# Mutational analysis of a minibinder against an L,D-TPase domain protein

The target was an L,D-TPase catalytic domain-containing protein from Candidatus Yanofskybacteria.

Target sequence: MIRKYAIFGAICFSFLFAYSASASSAGEIAYSDDGKPLPVSDPAMGPQTAPIPPNALNLPKKIVVDLSTQSLSYYYGDQYKVGEFKISSGLPRTPTPVGTFQIQSKIPIKAYAGRNYYLPNTKWNLKITSAGHYIHGAYWHNNFGRPMSHGCVNVSYADMSSLYSFADVGTSVIIRR

Starting binder sequence: MSEESRHALQAMEFNIEMLARDNDDPEIVAKMERLLELYREADSDEGRAAIFQRYMSIHQRVLGHPYV

Folding the sequences together gives this model.
């Protein structure tokens, strides 16, 4: 007996992974006195790149999924990387689609159910195809950096909260090998 | 316990119930039920996460279905 478990769960408690708002030569996103960028210690951002200028925040947002490295990076425009982390995409028999997409909707909490599984209360879901591929948090494995899924892009909860806060409906998503 | 641990518990309870109804392998069902019992008895979220990983590994292998 298989039943749909459309549980109205839901009060979503967003983790607000905010960048610290302070701008200083010794701050989180800051330059040294000689112009060298300083590392940002926010773990959701991964290895740090050059600080992002304030007017770059007006550039279109972009998410890039690289299936060959099993990584996701996200940007303002083409050059201003906000963060990067490992992900798990679809297995070879159930591949994550290659192409250019846009985020169609953001769903704070969703259940995933199939014939032989039920994964309730999955947090931070970004719909990227009408066929039902998502970028989403995954609490059921720690194998990020290796393909694992039935086609969705799995992200750790630690990394997904920041990506979810960054992303908007209409944000470009490029999936390539 | 954390919200993530609570959600994993709900997943185990539902999936084991489904497996017990639809599966003729009582040894696998008993193994998964022992993991659920250990999960309920665990005293840390780190311990619970480790038990859940073992449970999910068995679930995927037995049912042959990758997760979303």
């Amino acid at each position: 007996m298989i039943r749909k478990y459309a549980i109205f769960g839901a009060i979503c408690f967003s983790f607000l992974f905010a960048y610290s708002a302070s701008a200083s030569s010794a701050g989180e996103i800051a330059y040294s006195d000689d112009g060298k960028p300083l590392p940002v210690s926010d773990p959701a951002m991964g290895p740090q790149t050059a600080p992002i200028p304030p007017n770059a925040l007006n550039l279109p947002k972009k998410i890039v999924v690289d299936l060959s490295t099993q990584s996701l990076s996200y940007y303002y425009g083409d050059q201003y990387k906000v963060g990067e982390f490992k992900i798990s995409s679809g297995l070879p028999r159930t591949p994550t689609p290659v192409g250019t997409f846009q985020i169609q909707s953001k769903i704070p909490i969703k259940a995933y159910a199939g014939r032989n599984y039920y994964l309730p209360n999955t947090k931070w879901n970004l719909k990227i195809t009408s066929a039902g591929h998502y970028i989403h948090g995954a609490y059921w494995h720690n194998n990020f950096g290796r393909p694992m899924s039935h086609g969705c892009v799995n992200v750790s909860y630690a990394d997904m909260s920041s990506l979810y806060s960054f992303a908007d409906v209409g944000t470009s998503v490029i999936i390539r090998r | 316990m954390s919200e993530e641990s609570r959600h994993a518990l709900q997943a185990m309870e539902f999936n084991i119930e489904m497996l017990a109804r639809d599966n003729d392998d009582p040894e696998i069902v008993a193994k998964m039920e022992r993991l659920l019992e250990l999960y309920r008895e665990a005293d840390s979220d780190e311990g619970r996460a480790a038990i859940f990983q073992r449970y999910m590994s068995i679930h995927q292998r037995v049912l042959g279905h990758p997760y979303v």

All structures and changes in binding described here were computed predictions, not laboratory measurements.

## 1. N15S

The mutation N15S, in helix 1 of the starting binder, was predicted to be harmful and was dropped. N15 had lain against target Y117 and Y118 and hydrogen-bonded to the Y118 backbone. The shorter serine may have been unable to reach that backbone, although the mutant could not be placed reliably on the target.

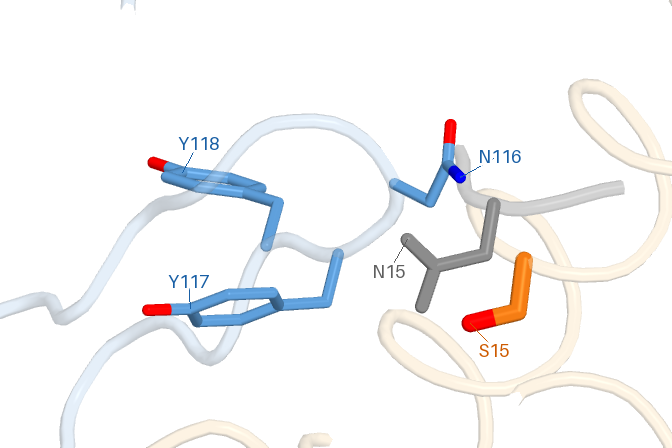
Binder mutation N15S with target N116, Y117 and Y118, showing the old side chain in gray, the new one in orange and target residues in blue. Dashes in these pictures mark polar contacts in a single prediction; the text counts only contacts that most of the models share.

## 2. F14L

F14L left the modelled interface about as good as before, and the starting design remained the running best. In helix 1, leucine preserved the phenylalanine's contact with target Y118 and also reached target P120. An aromatic ring therefore seemed unnecessary for this hydrophobic contact.

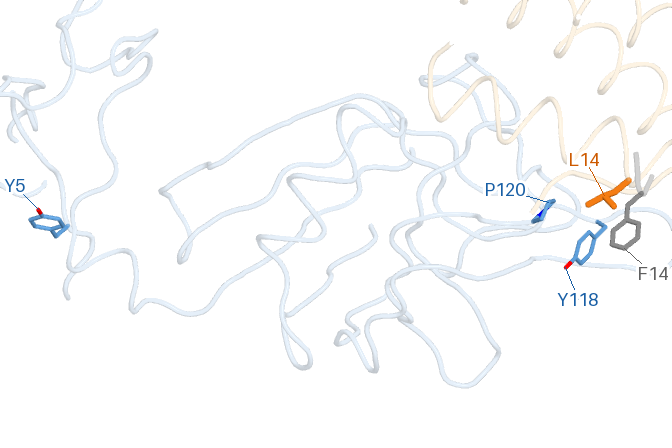
Binder mutation F14L with target Y5, Y118 and P120.

## 3. D22P

D22P was predicted to be harmless but offered no gain and was not kept. Neither residue at this helix 1 position touched the target consistently. The binder nevertheless shifted, perhaps because proline constrained its backbone. Binder L19 gained contact with target N116 and Y117, and binder Y67 with target L91, while binder M18 and L63 lost contact with target N116.

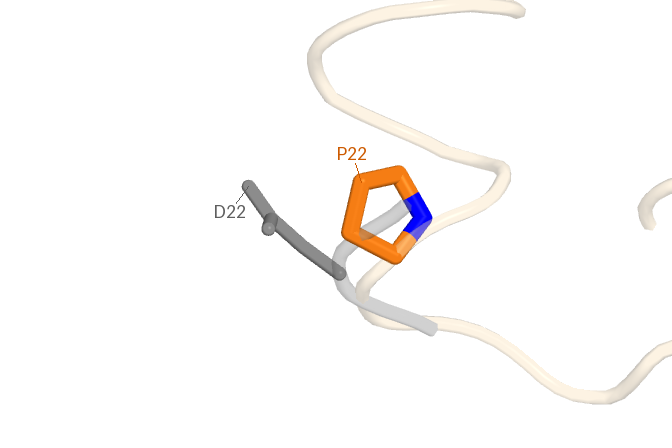
Binder mutation D22P, with the old binder laid onto the new pose and no target residue near enough to draw.

## 4. L63K

With L63K, the modelled interface was essentially unchanged, so the running best stood. Lysine rested against target N116 from helix 3 just as leucine had, possibly using the nonpolar part of its side chain.

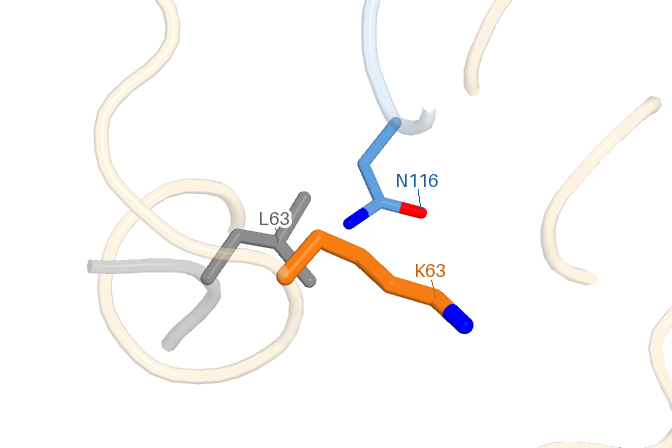
Binder mutation L63K with target N116.

## 5. H59Y+V68T

The modelled interface deteriorated with H59Y+V68T, and the pair was discarded. In helix 3, H59 had hydrogen-bonded to the backbone of target N116 and touched target Y117. The C-terminal V68 had sat among target Y112, Y117 and W140, with a backbone hydrogen bond to target N154. The mutant had no dependable binding geometry. Tyrosine may have been too bulky, or threonine too polar for its aromatic neighbours, but their effects could not be separated.

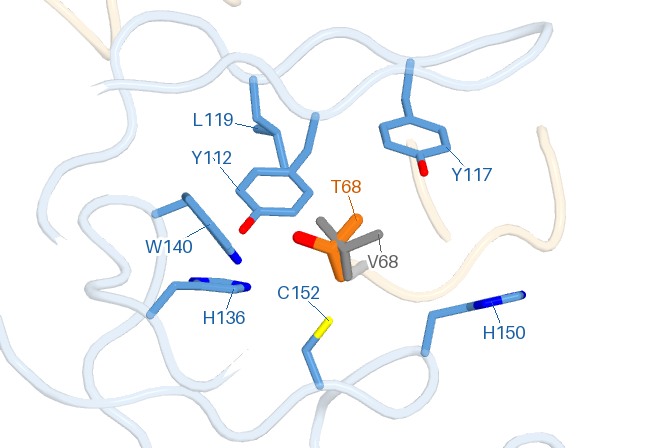
Binder mutation V68T with target Y112, Y117, L119, H136, W140, H150 and C152.

## 6. L63M+V68A

L63M+V68A was predicted to be harmless, though not helpful, and was not adopted. M63 stayed against target N116 and added a backbone hydrogen bond to it, while binder M18 lost contact with that residue. Despite its smaller size, A68 still touched target Y112, Y117 and W140 and kept the backbone hydrogen bond to target N154. Valine's branches thus appeared dispensable, at least alongside L63M.

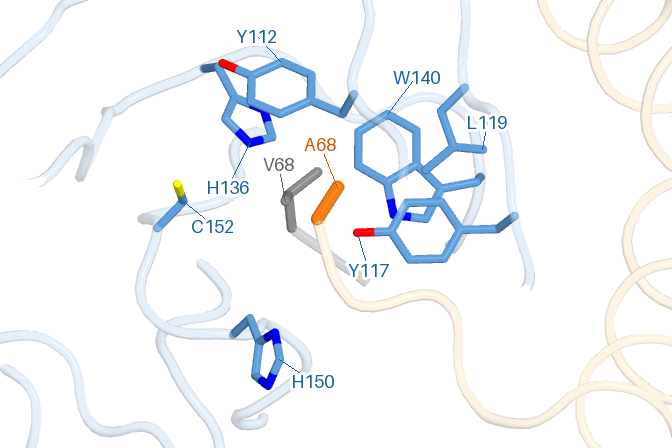
Binder mutation V68A with target Y112, Y117, L119, H136, W140, H150 and C152.

## 7. H7N

H7N improved the modelled interface and became the running best. The histidine, in helix 1, had contacted target N121 and Y139 and hydrogen-bonded to the N121 backbone. Asparagine gave up that packing but hydrogen-bonded to N121, and binder Q10 came to rest on target P120. A compact amide may have suited this polar spot on the target loop better than a ring.

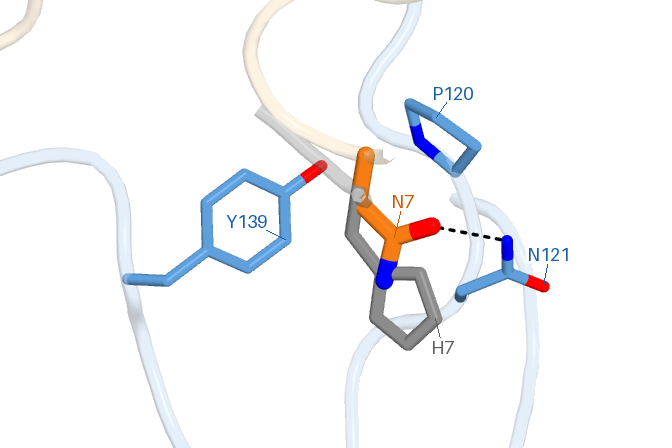
Binder mutation H7N with target P120, N121 and Y139.

## 8. N15S+Y67E

Added to the H7N design, N15S+Y67E was predicted to be harmful and was rejected. N15 had hydrogen-bonded to the backbone of target Y118. Y67, in the C-terminal loop, had nestled against target Y117, L119 and W140, its backbone bonded to that of target H150. The mutant's placement was uncertain. A charged glutamate would plausibly fit this hydrophobic patch poorly, but N15S had been unfavorable alone and could have accounted for the loss.

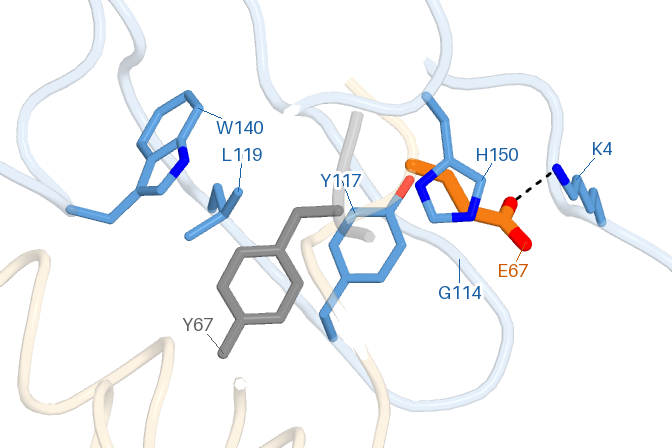
Binder mutation Y67E with target K4, G114, Y117, L119, W140 and H150.

## 9. L19I+V68L

L19I+V68L caused the modelled interface to deteriorate, leaving the H7N design as the running best. In helix 1, L19 had leaned on target N116, which I19 only grazed. L68 retained contact with target Y112 and the backbone hydrogen bond to target N154, but exchanged target W140 for C152. Either the altered branching at position 19 or the extra bulk at position 68 may have been responsible.

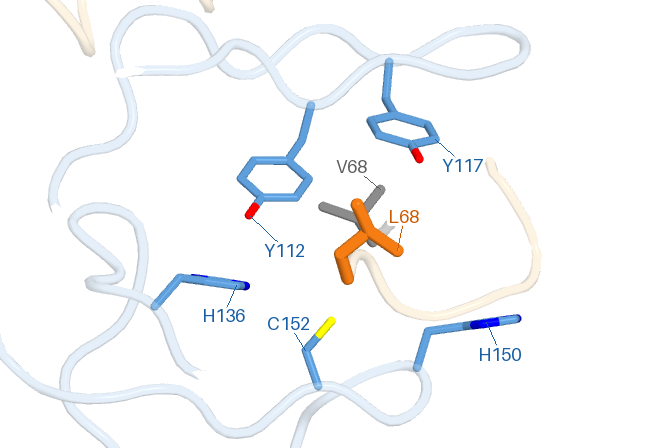
Binder mutation V68L with target Y112, Y117, H136, H150 and C152, the old binder laid onto the new pose.

## 10. Q10L+Y67F

The modelled interface improved greatly with Q10L+Y67F, and both mutations joined H7N in the running best. Their partners were unchanged: L10 lay on target P120, and F67 contacted target Y117, L119 and W140 while keeping the main-chain hydrogen bond with target H150. Each mutation removed a polar group beside a largely nonpolar surface, which may have lowered the cost of shedding water. Neither was tested alone, so the gain could be credited only to the pair.

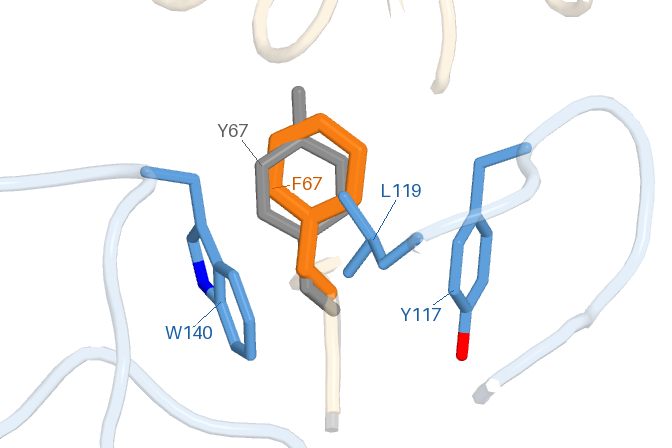
Binder mutation Y67F with target Y117, L119 and W140.

## 11. A11G

A11G was predicted to be very harmful and was not retained. The alanine methyl group had fitted against target P120, and the glycine mutant found no well-defined position on the target. Glycine may have both left a gap at the proline and made helix 1 less stable.

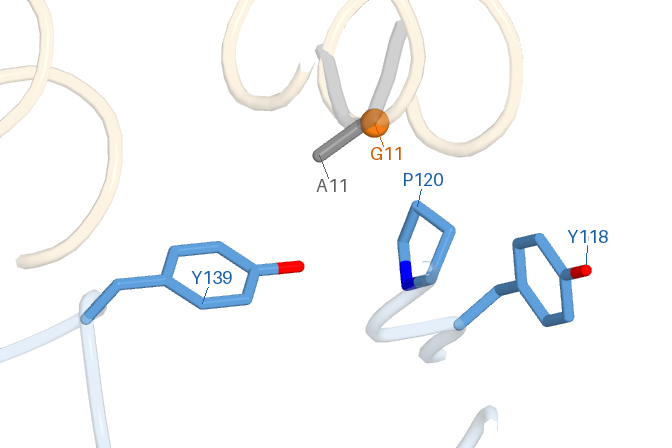
Binder mutation A11G with target Y118, P120 and Y139, the mutant laid onto the earlier design's pose.

## 12. F52Y

With F52Y the modelled interface deteriorated sharply, and phenylalanine was kept. In helix 3, tyrosine maintained the contact with target Y139 and added target W140. Binder N15 and P66 also gained contacts, with target Y117 and T94 respectively. However, binder F67 lost target W140, and binder H65 lost its hydrogen bond to the backbone of target R115. The added hydroxyl may therefore have disturbed the seating of the binder's C-terminal loop.

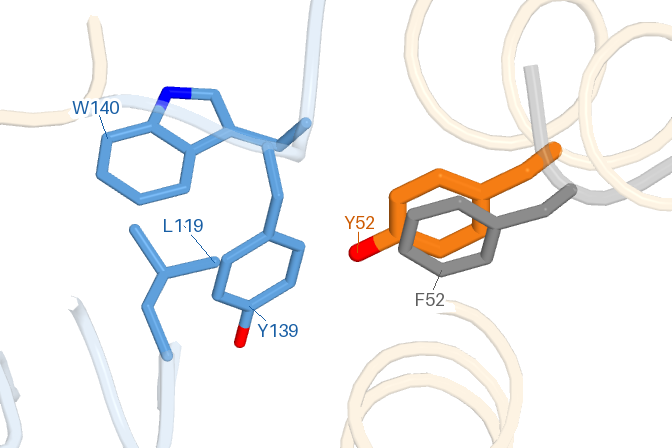
Binder mutation F52Y with target L119, Y139 and W140.

## 13. N15S+H59N

N15S+H59N was predicted to be strongly harmful and was set aside. S15 hydrogen-bonded to the target backbone at N116 instead of Y118. N59 lost the histidine's bond to the N116 backbone and only brushed target N116 and Y117. Helix 1 contacts were rearranged: binder E4 and N7 reached target Y139 and binder F14 reached target Y117, whereas binder A11 left target P120 and binder M18 left target N116 and Y117. The shorter side chains, taken together, seemed unable to hold the original alignment.

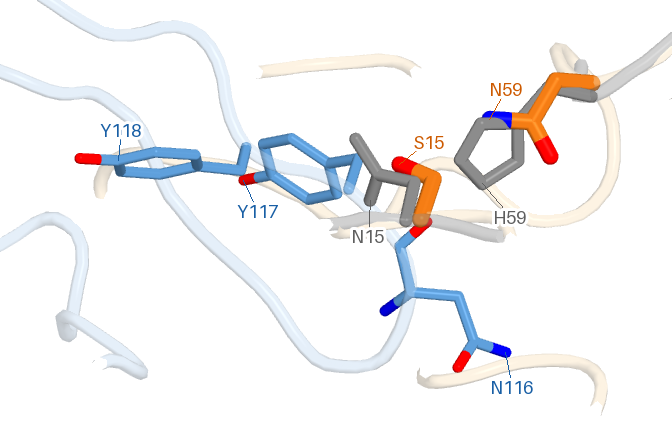
Binder mutations N15S+H59N with target N116, Y117 and Y118, the old binder laid onto the new pose.

## 14. M18K+H59N

A large deterioration of the modelled interface followed M18K+H59N, and neither mutation was carried forward. Binder M18, in helix 1, and H59 had both engaged target N116 and Y117. The mutant could not be positioned with confidence, so its contacts were unknown. Added charge, loss of the histidine's hydrogen bond, or both may have contributed.

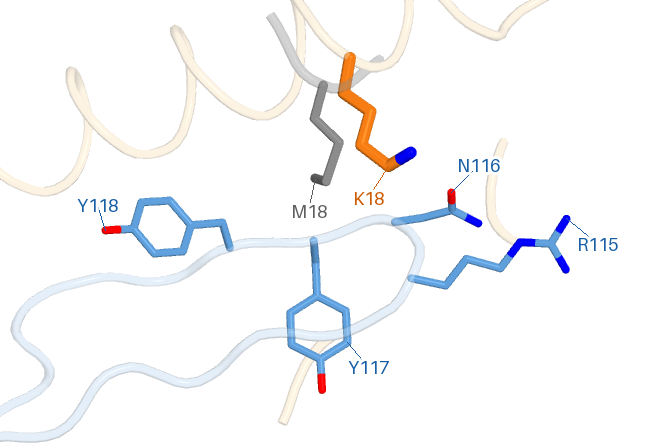
Binder mutation M18K with target R115, N116, Y117 and Y118.

## 15. F14L

In the H7N+Q10L+Y67F background, F14L was predicted to be helpful and entered the running best. Leucine contacted target Y118 just as phenylalanine had, so the contacts did not explain the gain. The same mutation had been neutral in the starting design, suggesting that its value depended on the intervening changes.

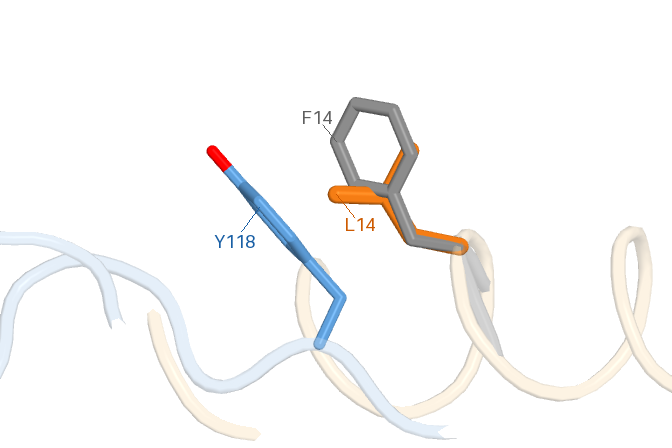
Binder mutation F14L with target Y118, the old binder laid onto the new pose.

## 16. M18K

On its own, M18K was predicted to be highly harmful, and the running best was unchanged. Lysine still touched target N116 and added a hydrogen bond to the backbone of target R115, but lost methionine's contact with target Y117. Binder E4, F52 and Q53 gained contact with target Y157, W140 and H141, respectively. Meanwhile binder N7 lost its hydrogen bond to the backbone of target P120, and binder L19 and V68 parted from target N116 and C152, respectively. The new polar bond apparently could not replace hydrophobic packing against target Y117.

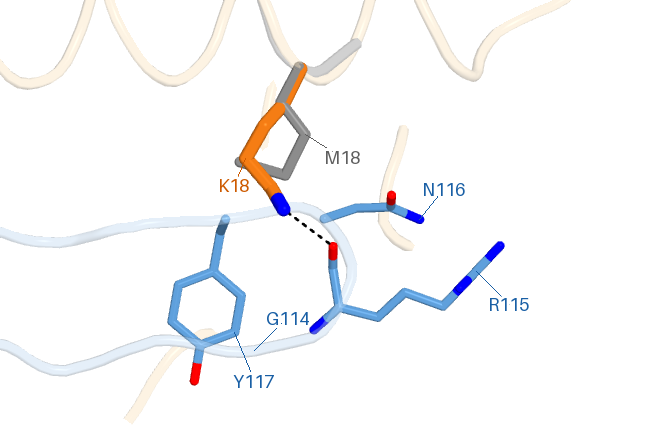
Binder mutation M18K with target G114, R115, N116 and Y117, the old binder laid onto the new pose.

## Final design and target preferences

The best design carried H7N+Q10L+F14L+Y67F. Its interface was modelled with confidence and was greatly improved over that of the starting binder.

Final binder sequence: MSEESRNALLAMELNIEMLARDNDDPEIVAKMERLLELYREADSDEGRAAIFQRYMSIHQRVLGHPFV

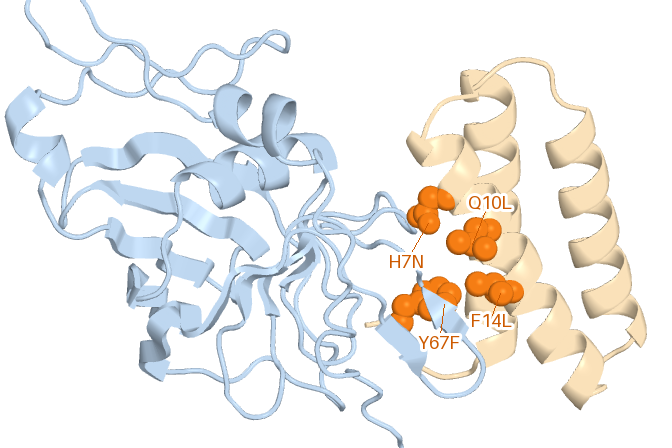
The final complex, with the target in pale blue, the binder in pale orange and side chains that differ from the start as orange spheres.

The predictions favored a binder whose helix 1 followed target residues N116 to N121. This called for asparagine at binder position 7 beside target N121, leucine at 10 and alanine at 11 against target P120, and leucine at 14 against target Y118. Asparagine at 15 and histidine at 59 supplied hydrogen bonds to the target backbone, while methionine at 18 covered target N116 and Y117.

Around target Y139 and W140, the predictions favored phenylalanine at binder positions 52 and 67, although F67 was introduced only together with L10. A small nonpolar residue suited position 68, and the binder's terminal backbone bonded to target H150 and N154. Binder positions 22 and 63 tolerated the substitutions tried.

The clearest changes to avoid were glycine at 11, serine at 15, lysine at 18 and tyrosine at 52. Replacing H59, or introducing I19, E67, T68 or L68, was also predicted to be harmful, but that evidence came only from paired mutations.